# Antibody substitutions at a surface of nucleoside diphosphate kinase

The surface of nucleoside diphosphate kinase covered by this antibody Fv consisted mostly of loops, bordered by parts of helices. It mixed prolines and other nonpolar residues with acidic and basic ones. All structures and binding outcomes described here were computed, not measured.

Target sequence: MLEKTLLIIKPDGVKRKLIGEIIKRVENKNLNIIEMKMERVTLAKAEAHYEVHKEKPFYKGLIEFITSGPVVLMVVEGENAIEIIRHLAGETSPTKALPGTIRGDFSLDILENVVHTSDSKENADKEIKNFFK

Starting antibody: VH: QVQLVQSGAEVKKPGSSVKVSCKASGGTYKNYKFSWVRQAPGQGLEYLGWILLNDGYTKYNEKFKGRVTITADKSTSTAYMELSSLRSEDTAVYYCAREVKIRWGGGFHIEYWGQGTMVTVSS VL: DVVMTQSPLSLPVTLGQPASISCRSSQSVEFDDDDTLLYWFQQRPGQSPRRLIYKVSNRDSGVPDRFSGSGSGTDFTLKISRVEAEDVGVYYCMQRIVSPRTFGQGTKLEIK

Predicted structure:
Amino acid sequence: MLEKTLLIIKPDGVKRKLIGEIIKRVENKNLNIIEMKMERVTLAKAEAHYEVHKEKPFYKGLIEFITSGPVVLMVVEGENAIEIIRHLAGETSPTKALPGTIRGDFSLDILENVVHTSDSKENADKEIKNFFK
Amino acid sequence: QVQLVQSGAEVKKPGSSVKVSCKASGGTYKNYKFSWVRQAPGQGLEYLGWILLNDGYTKYNEKFKGRVTITADKSTSTAYMELSSLRSEDTAVYYCAREVKIRWGGGFHIEYWGQGTMVTVSS
Amino acid sequence: DVVMTQSPLSLPVTLGQPASISCRSSQSVEFDDDDTLLYWFQQRPGQSPRRLIYKVSNRDSGVPDRFSGSGSGTDFTLKISRVEAEDVGVYYCMQRIVSPRTFGQGTKLEIK
Repeated sequence: MLEKTLLIIKPDGVKRKLIGEIIKRVENKNLNIIEMKMERVTLAKAEAHYEVHKEKPFYKGLIEFITSGPVVLMVVEGENAIEIIRHLAGETSPTKALPGTIRGDFSLDILENVVHTSDSKENADKEIKNFFK
Repeated sequence: QVQLVQSGAEVKKPGSSVKVSCKASGGTYKNYKFSWVRQAPGQGLEYLGWILLNDGYTKYNEKFKGRVTITADKSTSTAYMELSSLRSEDTAVYYCAREVKIRWGGGFHIEYWGQGTMVTVSS
Repeated sequence: DVVMTQSPLSLPVTLGQPASISCRSSQSVEFDDDDTLLYWFQQRPGQSPRRLIYKVSNRDSGVPDRFSGSGSGTDFTLKISRVEAEDVGVYYCMQRIVSPRTFGQGTKLEIK
């Protein structure tokens, strides 16, 4: 059964001109990009997106970062798309992200980690509605 | 062996600007992240921001927003920090520090510091 | 900003004896199980700072094993098992979980 997931190229990925590279990696996995836009994330959308981290010490930094410049938002569709895109992105820790993953190849710091990907079907649905409703 | 060499000491008047350079040498790689930190006389360390050499991507301490500009010249492996509207409390030693992401094994970070640049702001 | 508070600020130690420096953060510096972003730096007299410990307990290259770091959450400790003359200097903790990165006020270690 086809799944949909959200992939966000964060402001660091956009400024570093990694959009084309990331799109290439997605399409190489036989996945379909069914929606795509570039925009600045509003404070309201950022707060909705990061609500689960509201009590974390890095929350304010997440909000400030995601709203600091344009992002590219993509809805990616395919079989097992959520898991495939999570594997393509790699672990959030730069020291654990494997070479060949987006974060393993490109992350500069924990917060400047190039991409966001949905971690579950439930969260993918909520995140897509937040950015593409 | 990597070395960071900073530009020499400067004496500046209030209201002027200073630009400190930090040149990396000795390495054959790569996309460097340069950080800038200052230390006022008899005081601790204060973080200013960083730049990624190849991309020009920057992150600033918001305390200095509008007064600090960090730039880089990829061709000479040199980072620059410019501080404008200088005040006497900007008198400090300014350090650059460098970190290289080593991709094998998931991104080891190696950190090196420059020798420091004394900036004195006085009339 | 995350406030990093060191104790003591001045630490006279007899050569060969242990030393212990405390660092407390105003917020947790834990990102996840593997990434507690607490670092220790040493600044010898007249020199640039150098990193000693990264991520709480990992010694940097060339750092003697008499240096060790520990702690979790908001409370961290740097220990020197046997102080040597070359250990004189100022020691700083630093966090990088929240921008901007912030340092403790420093602990001046001296041989008495």

Numbering is sequential along each chain, not by an antibody scheme, and antibody residues are labelled heavy or light. Each variant was made from the reference, the best design up to that point, and compared with it.

## 1. Heavy p.Tyr57Gln

In CDR-H2, heavy p.Tyr57Gln was inferior by the score, so the starting design remained the reference. An aromatic ring gave way to a flexible amide, but neither design could be placed reliably on the target, leaving no contacts to explain the difference.

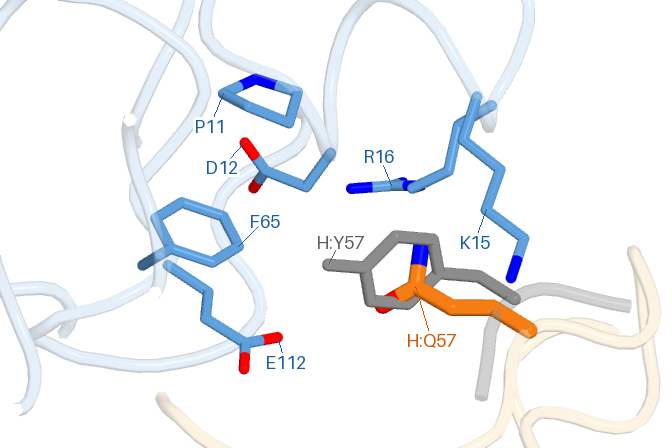
Heavy p.Tyr57Gln, with the old side chain gray, the new one orange, and target residues including Asp12, Lys15, Arg16 and Glu112 blue. These views use one predicted model apiece and draw its polar contacts as dashes; the discussion ignores those that don't recur across predictions.

## 2. Heavy p.Trp104Asn

Heavy p.Trp104Asn, in CDR-H3, was computed to be favorable and was carried forward. With tryptophan the antibody had no dependable placement; with asparagine it settled on the target, the new residue just grazing target Pro99. So faint a contact suggests that shedding the bulky indole mattered more than anything the amide added.

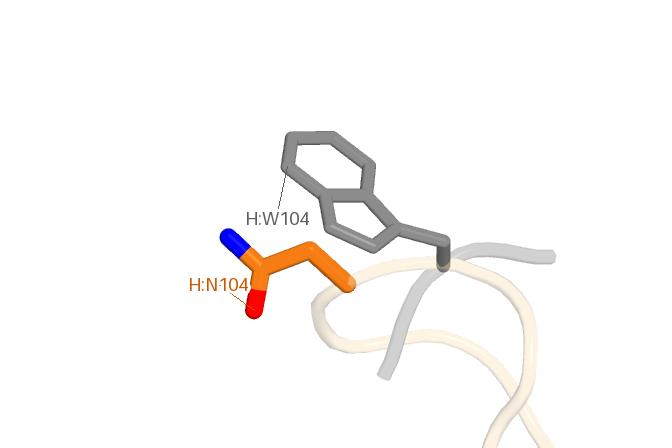
Heavy p.Trp104Asn, with no target residue near enough to be drawn.

## 3. Heavy p.Leu52His

The modelled interface improved greatly with heavy p.Leu52His in CDR-H2, and this variant became the reference. Leucine had rested against target Arg16 and Leu108, whereas histidine kept only Leu108. A flat, polar ring may suit this border between charged and nonpolar surface, although the contacts alone did not explain so large a gain.

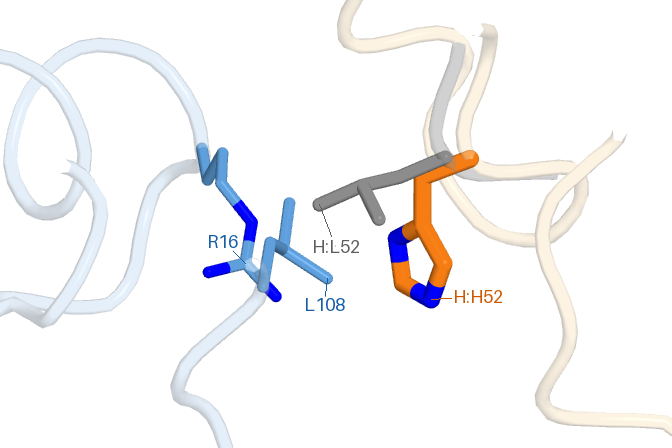
Heavy p.Leu52His beside target Arg16 and Leu108.

## 4. Heavy p.Gly105Leu

Heavy p.Gly105Leu, in CDR-H3, was about level by the score and was not kept. Glycine had skimmed target Pro94, Ala97, Leu98 and Pro99. Leucine only brushed target Thr95 and Lys96, apparently finding no pocket for its nonpolar side chain.

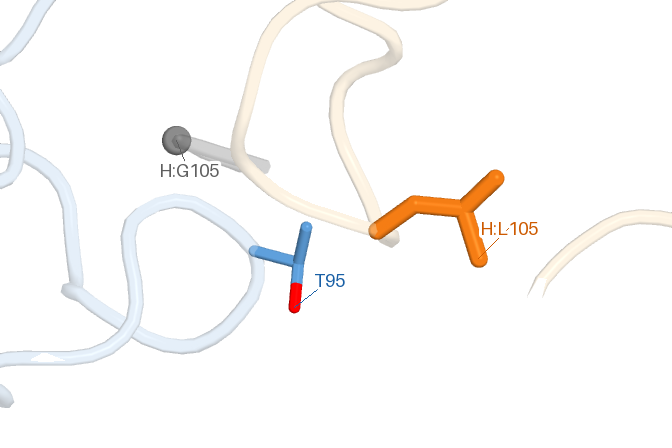
Heavy p.Gly105Leu near target Thr95, with the old binder overlaid on the new pose.

## 5. Heavy p.Gly105Asp

At the same position, heavy p.Gly105Asp was computed to be roughly neutral, and the reference stood. Aspartate lay against target Thr95 in place of glycine's glancing contacts, but its charge found no salt-bridge partner on the target.

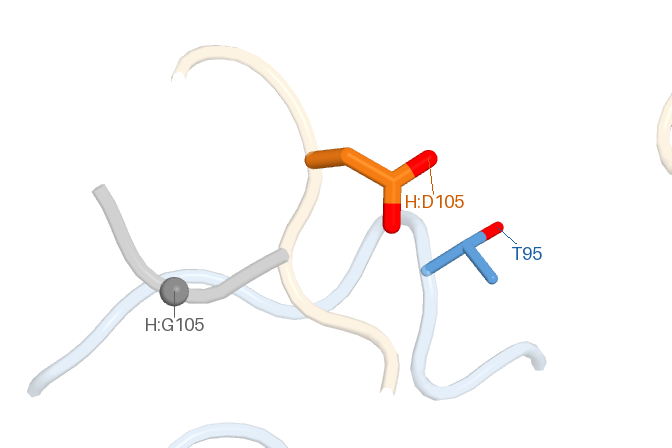
Heavy p.Gly105Asp near target Thr95, with the old binder superimposed on the new pose.

## 6. Heavy p.His52Asn

Heavy p.His52Asn was expected to hurt, so histidine stayed. Both side chains contacted target Leu108. Since polar asparagine and nonpolar leucine each ranked below histidine, the ring's size and shape may have mattered more than polarity alone.

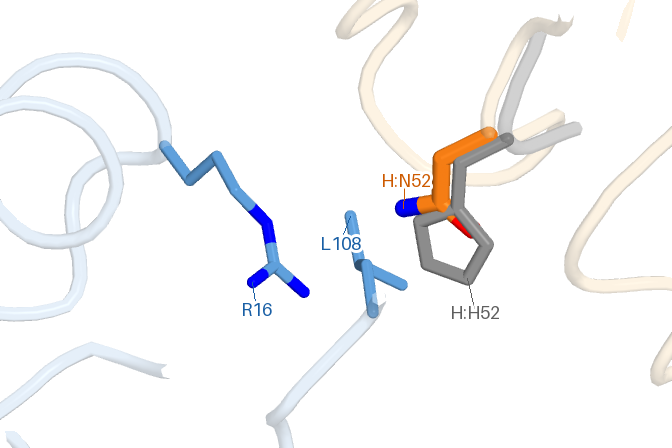
Heavy p.His52Asn with target Arg16 and Leu108.

## 7. Heavy p.Gly105Phe

With heavy p.Gly105Phe, the modelled interface neither improved nor deteriorated appreciably, and glycine was retained. The phenyl ring leaned on target Leu98, which glycine had only grazed. Aliphatic, acidic and aromatic replacements had all fared alike, suggesting that this side chain contributed little.

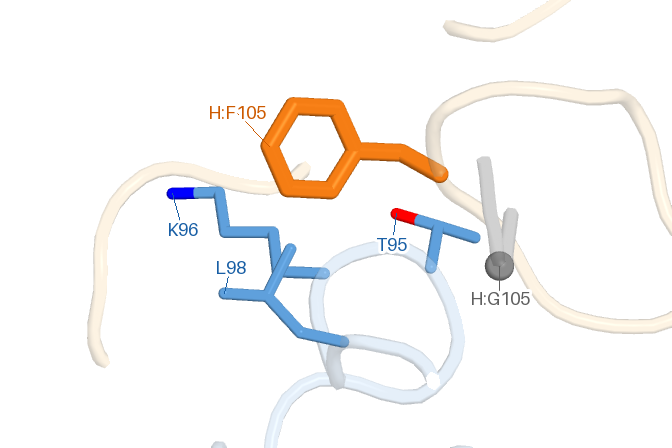
Heavy p.Gly105Phe near target Thr95, Lys96 and Leu98, with the old binder overlaid on the new pose.

## 8. Heavy p.Lys33Leu

In CDR-H1, heavy p.Lys33Leu left the score about the same and was not adopted. Lysine had formed a salt bridge with target Asp109 and a hydrogen bond to the backbone of target Leu108; leucine scarcely reached Leu108. Those bonds may have only just repaid the cost of stripping water from the lysine.

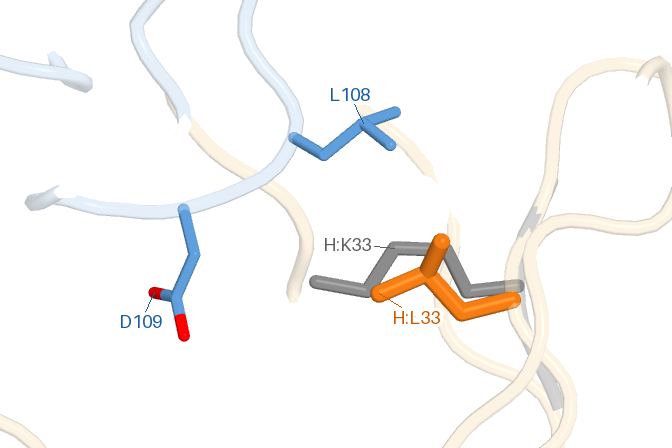
Heavy p.Lys33Leu beside target Leu108 and Asp109.

## 9. Light p.Ile97Tyr

Light p.Ile97Tyr, in CDR-L3, was computed to be strongly unfavorable and was dropped. Both residues sat against target Phe58 and Ile110, so a change of partners was not the explanation. Possibly the longer, hydroxyl-tipped tyrosine fitted this hydrophobic patch less comfortably than compact isoleucine.

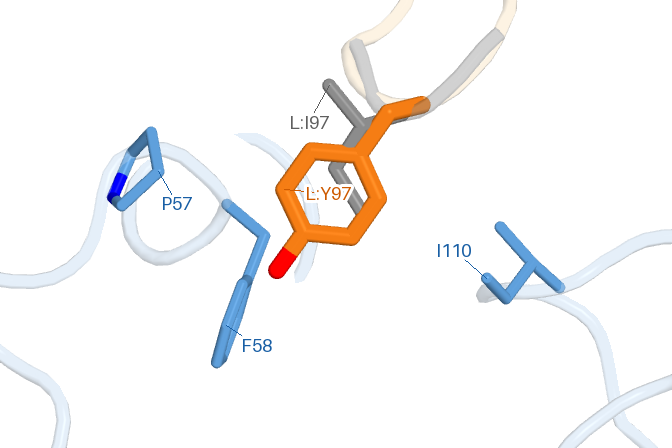
Light p.Ile97Tyr with target Pro57, Phe58 and Ile110.

## 10. Heavy p.Lys59Asn

Heavy p.Lys59Asn, in CDR-H2, was expected to make little difference, and lysine remained. Its salt bridge with target Glu112 became a hydrogen bond. Elsewhere, heavy Gly106 gained a backbone hydrogen bond with target Thr95, and light Asp32 a salt bridge with target Lys96, perhaps offsetting the lost charge pair.

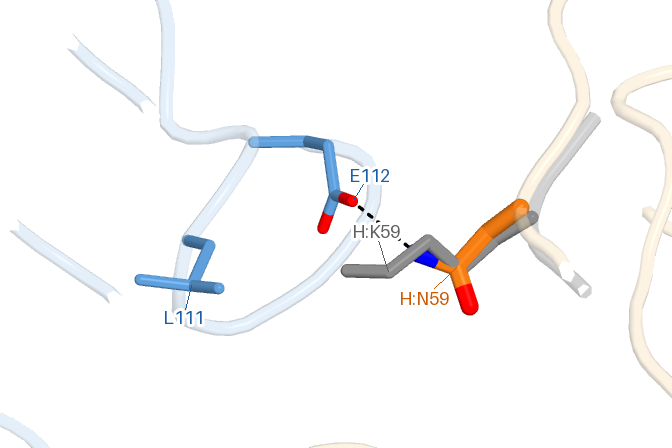
Heavy p.Lys59Asn near target Leu111 and Glu112.

## 11. Heavy p.Gly106Tyr

The CDR-H3 substitution heavy p.Gly106Tyr roughly tied with the reference and was set aside. Glycine had lightly touched target Pro94 and Thr95. Tyrosine spread across target residues including Ser93, Arg103 and Asp109, and hydrogen-bonded to the backbones of target Thr92 and Pro94, while light Phe31 also reached Pro94. A broader footprint did not by itself strengthen predicted binding.

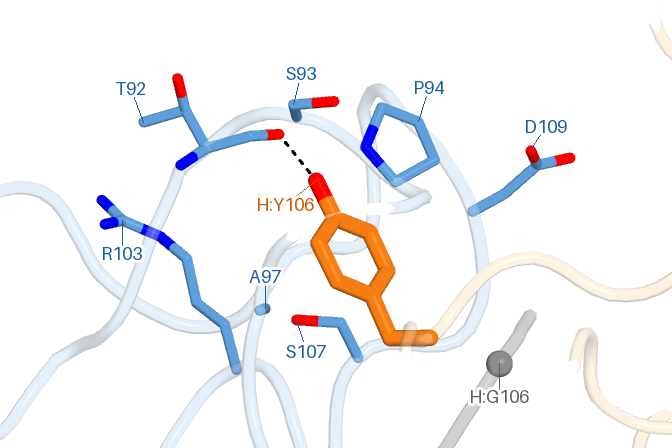
Heavy p.Gly106Tyr among target residues including Thr92, Pro94 and Arg103, with the old binder overlaid on the new pose.

## 12. Heavy p.Gly107Leu

One residue along, heavy p.Gly107Leu was superior by the score and joined the reference. Leucine preserved glycine's backbone hydrogen bond with target Pro94 and added packing against target Pro94, Thr95 and Asp109. Heavy Asn104 also settled onto target Pro99, and heavy Gly106 formed a backbone hydrogen bond with target Ala97. Replacing flexible glycine may have steadied CDR-H3 while filling space at the interface.

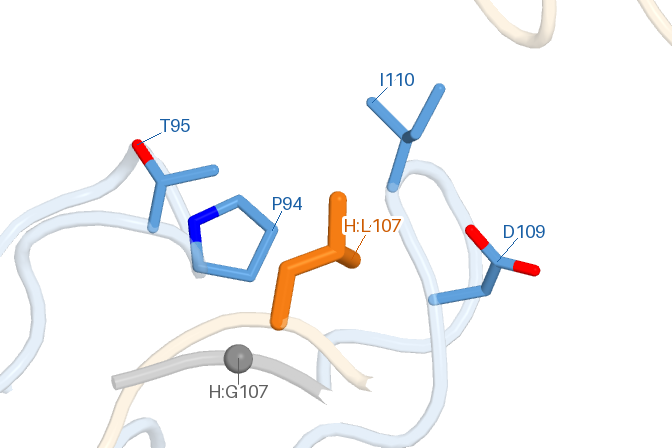
Heavy p.Gly107Leu with target Pro94, Thr95, Asp109 and Ile110.

## 13. Heavy p.Asp55Lys

With heavy p.Asp55Lys in CDR-H2, the modelled interface deteriorated sharply, and aspartate was kept. It had lain against target Arg16 in a salt bridge, whereas the lysine variant could not be positioned with confidence. Reversing the charge probably turned attraction into repulsion.

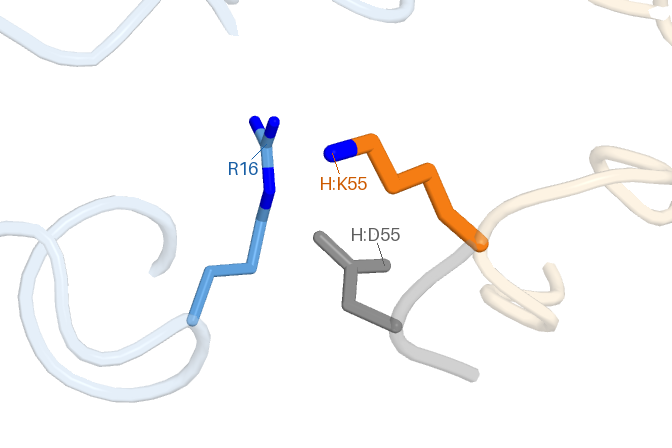
Heavy p.Asp55Lys beside target Arg16.

## 14. Light p.Arg101Asn

Light p.Arg101Asn, in CDR-L3, was inferior by the score, leaving the reference unchanged. Arginine had formed a salt bridge with target Asp109, but the shorter, neutral asparagine made no lasting target contact. Heavy Asn104 also lost its packing against target Pro99, and heavy Gly106 its bond with target Ala97, hinting that the arginine helped seat CDR-H3.

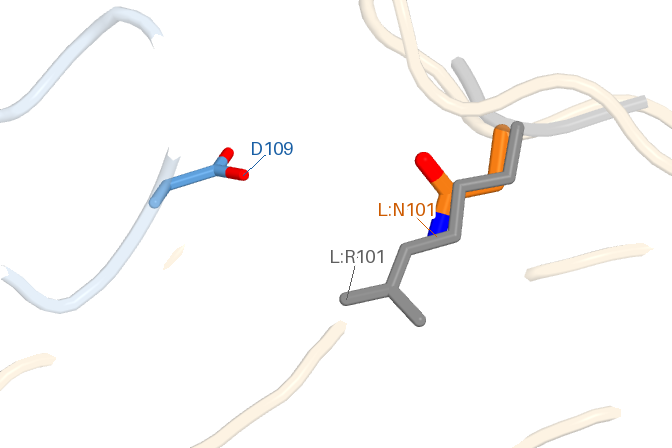
Light p.Arg101Asn beside target Asp109.

## 15. Heavy p.Gly106Ile

Heavy p.Gly106Ile was computed to be about neutral and was not retained. The residue's backbone hydrogen bond moved from target Ala97 to Pro94, and isoleucine pressed against target Pro94, Arg103 and Ser107. Gains elsewhere, including a bond from heavy Gly105 to target Ala97, seemingly balanced losses that included the bonds from heavy Trp50 to target Asp109 and heavy Leu107 to target Pro94.

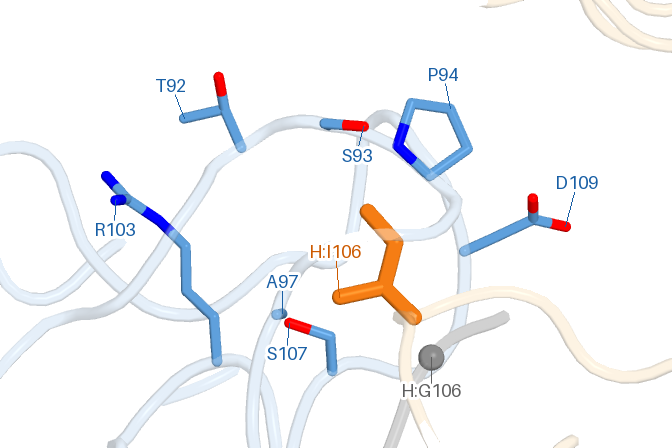
Heavy p.Gly106Ile among target residues including Pro94, Ala97, Arg103 and Ser107.

## 16. Light p.Phe31Met

In CDR-L1, light p.Phe31Met was expected neither to help nor to hurt, so phenylalanine stayed. Its ring had contacted target Phe58, Ser93 and Ile110, while methionine met target Ser93 and Pro94. Light Asp35, light Lys55 and heavy Gly106 lost contacts with target Ser93, Thr95 and Ala97, respectively. Why these losses cost so little was unclear.

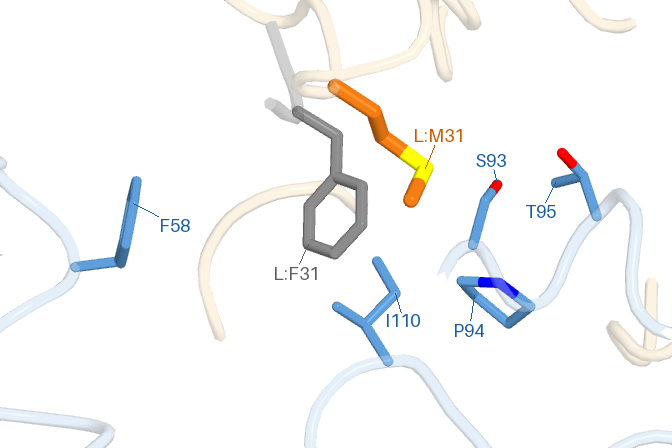
Light p.Phe31Met with target Phe58, Ser93, Pro94, Thr95 and Ile110.

## The resulting design and the target's preferences

The best design overall carried heavy p.Leu52His + p.Trp104Asn + p.Gly107Leu. It was far superior to the start by the score, and its interface was modelled with confidence.

Final antibody: VH: QVQLVQSGAEVKKPGSSVKVSCKASGGTYKNYKFSWVRQAPGQGLEYLGWIHLNDGYTKYNEKFKGRVTITADKSTSTAYMELSSLRSEDTAVYYCAREVKIRNGGLFHIEYWGQGTMVTVSS VL: DVVMTQSPLSLPVTLGQPASISCRSSQSVEFDDDDTLLYWFQQRPGQSPRRLIYKVSNRDSGVPDRFSGSGSGTDFTLKISRVEAEDVGVYYCMQRIVSPRTFGQGTKLEIK

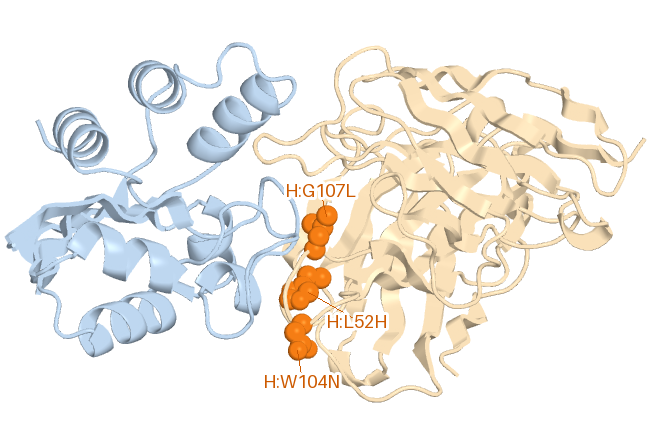
The whole final complex, with the target pale blue, the binder pale orange, and side chains that differ from the start as orange spheres.

The predictions favored complementary charges, with an acid at heavy 55 facing target Arg16 and arginine at light 101 facing target Asp109. They also favored histidine at heavy 52 against target Leu108, and compact isoleucine at light 97 against target Phe58. Tyrosine was preferred to glutamine at heavy 57, where it finally lay across target Asp12, Lys15, Arg16, Leu108 and Glu112. In CDR-H3, the preferences were for small, polar asparagine at heavy 104 and leucine at heavy 107, alongside backbone hydrogen bonds to target Pro94 and Ala97.

Heavy 33, 59, 105 and 106 and light 31 tolerated the replacements tried, without benefit. Other contact residues, including heavy Trp50 and light Arg96, went untested. The predictions argued against reversing the charge at heavy 55, removing it at light 101, giving up the ring at heavy 52 or 57, and placing a bulky aromatic at heavy 104 or light 97.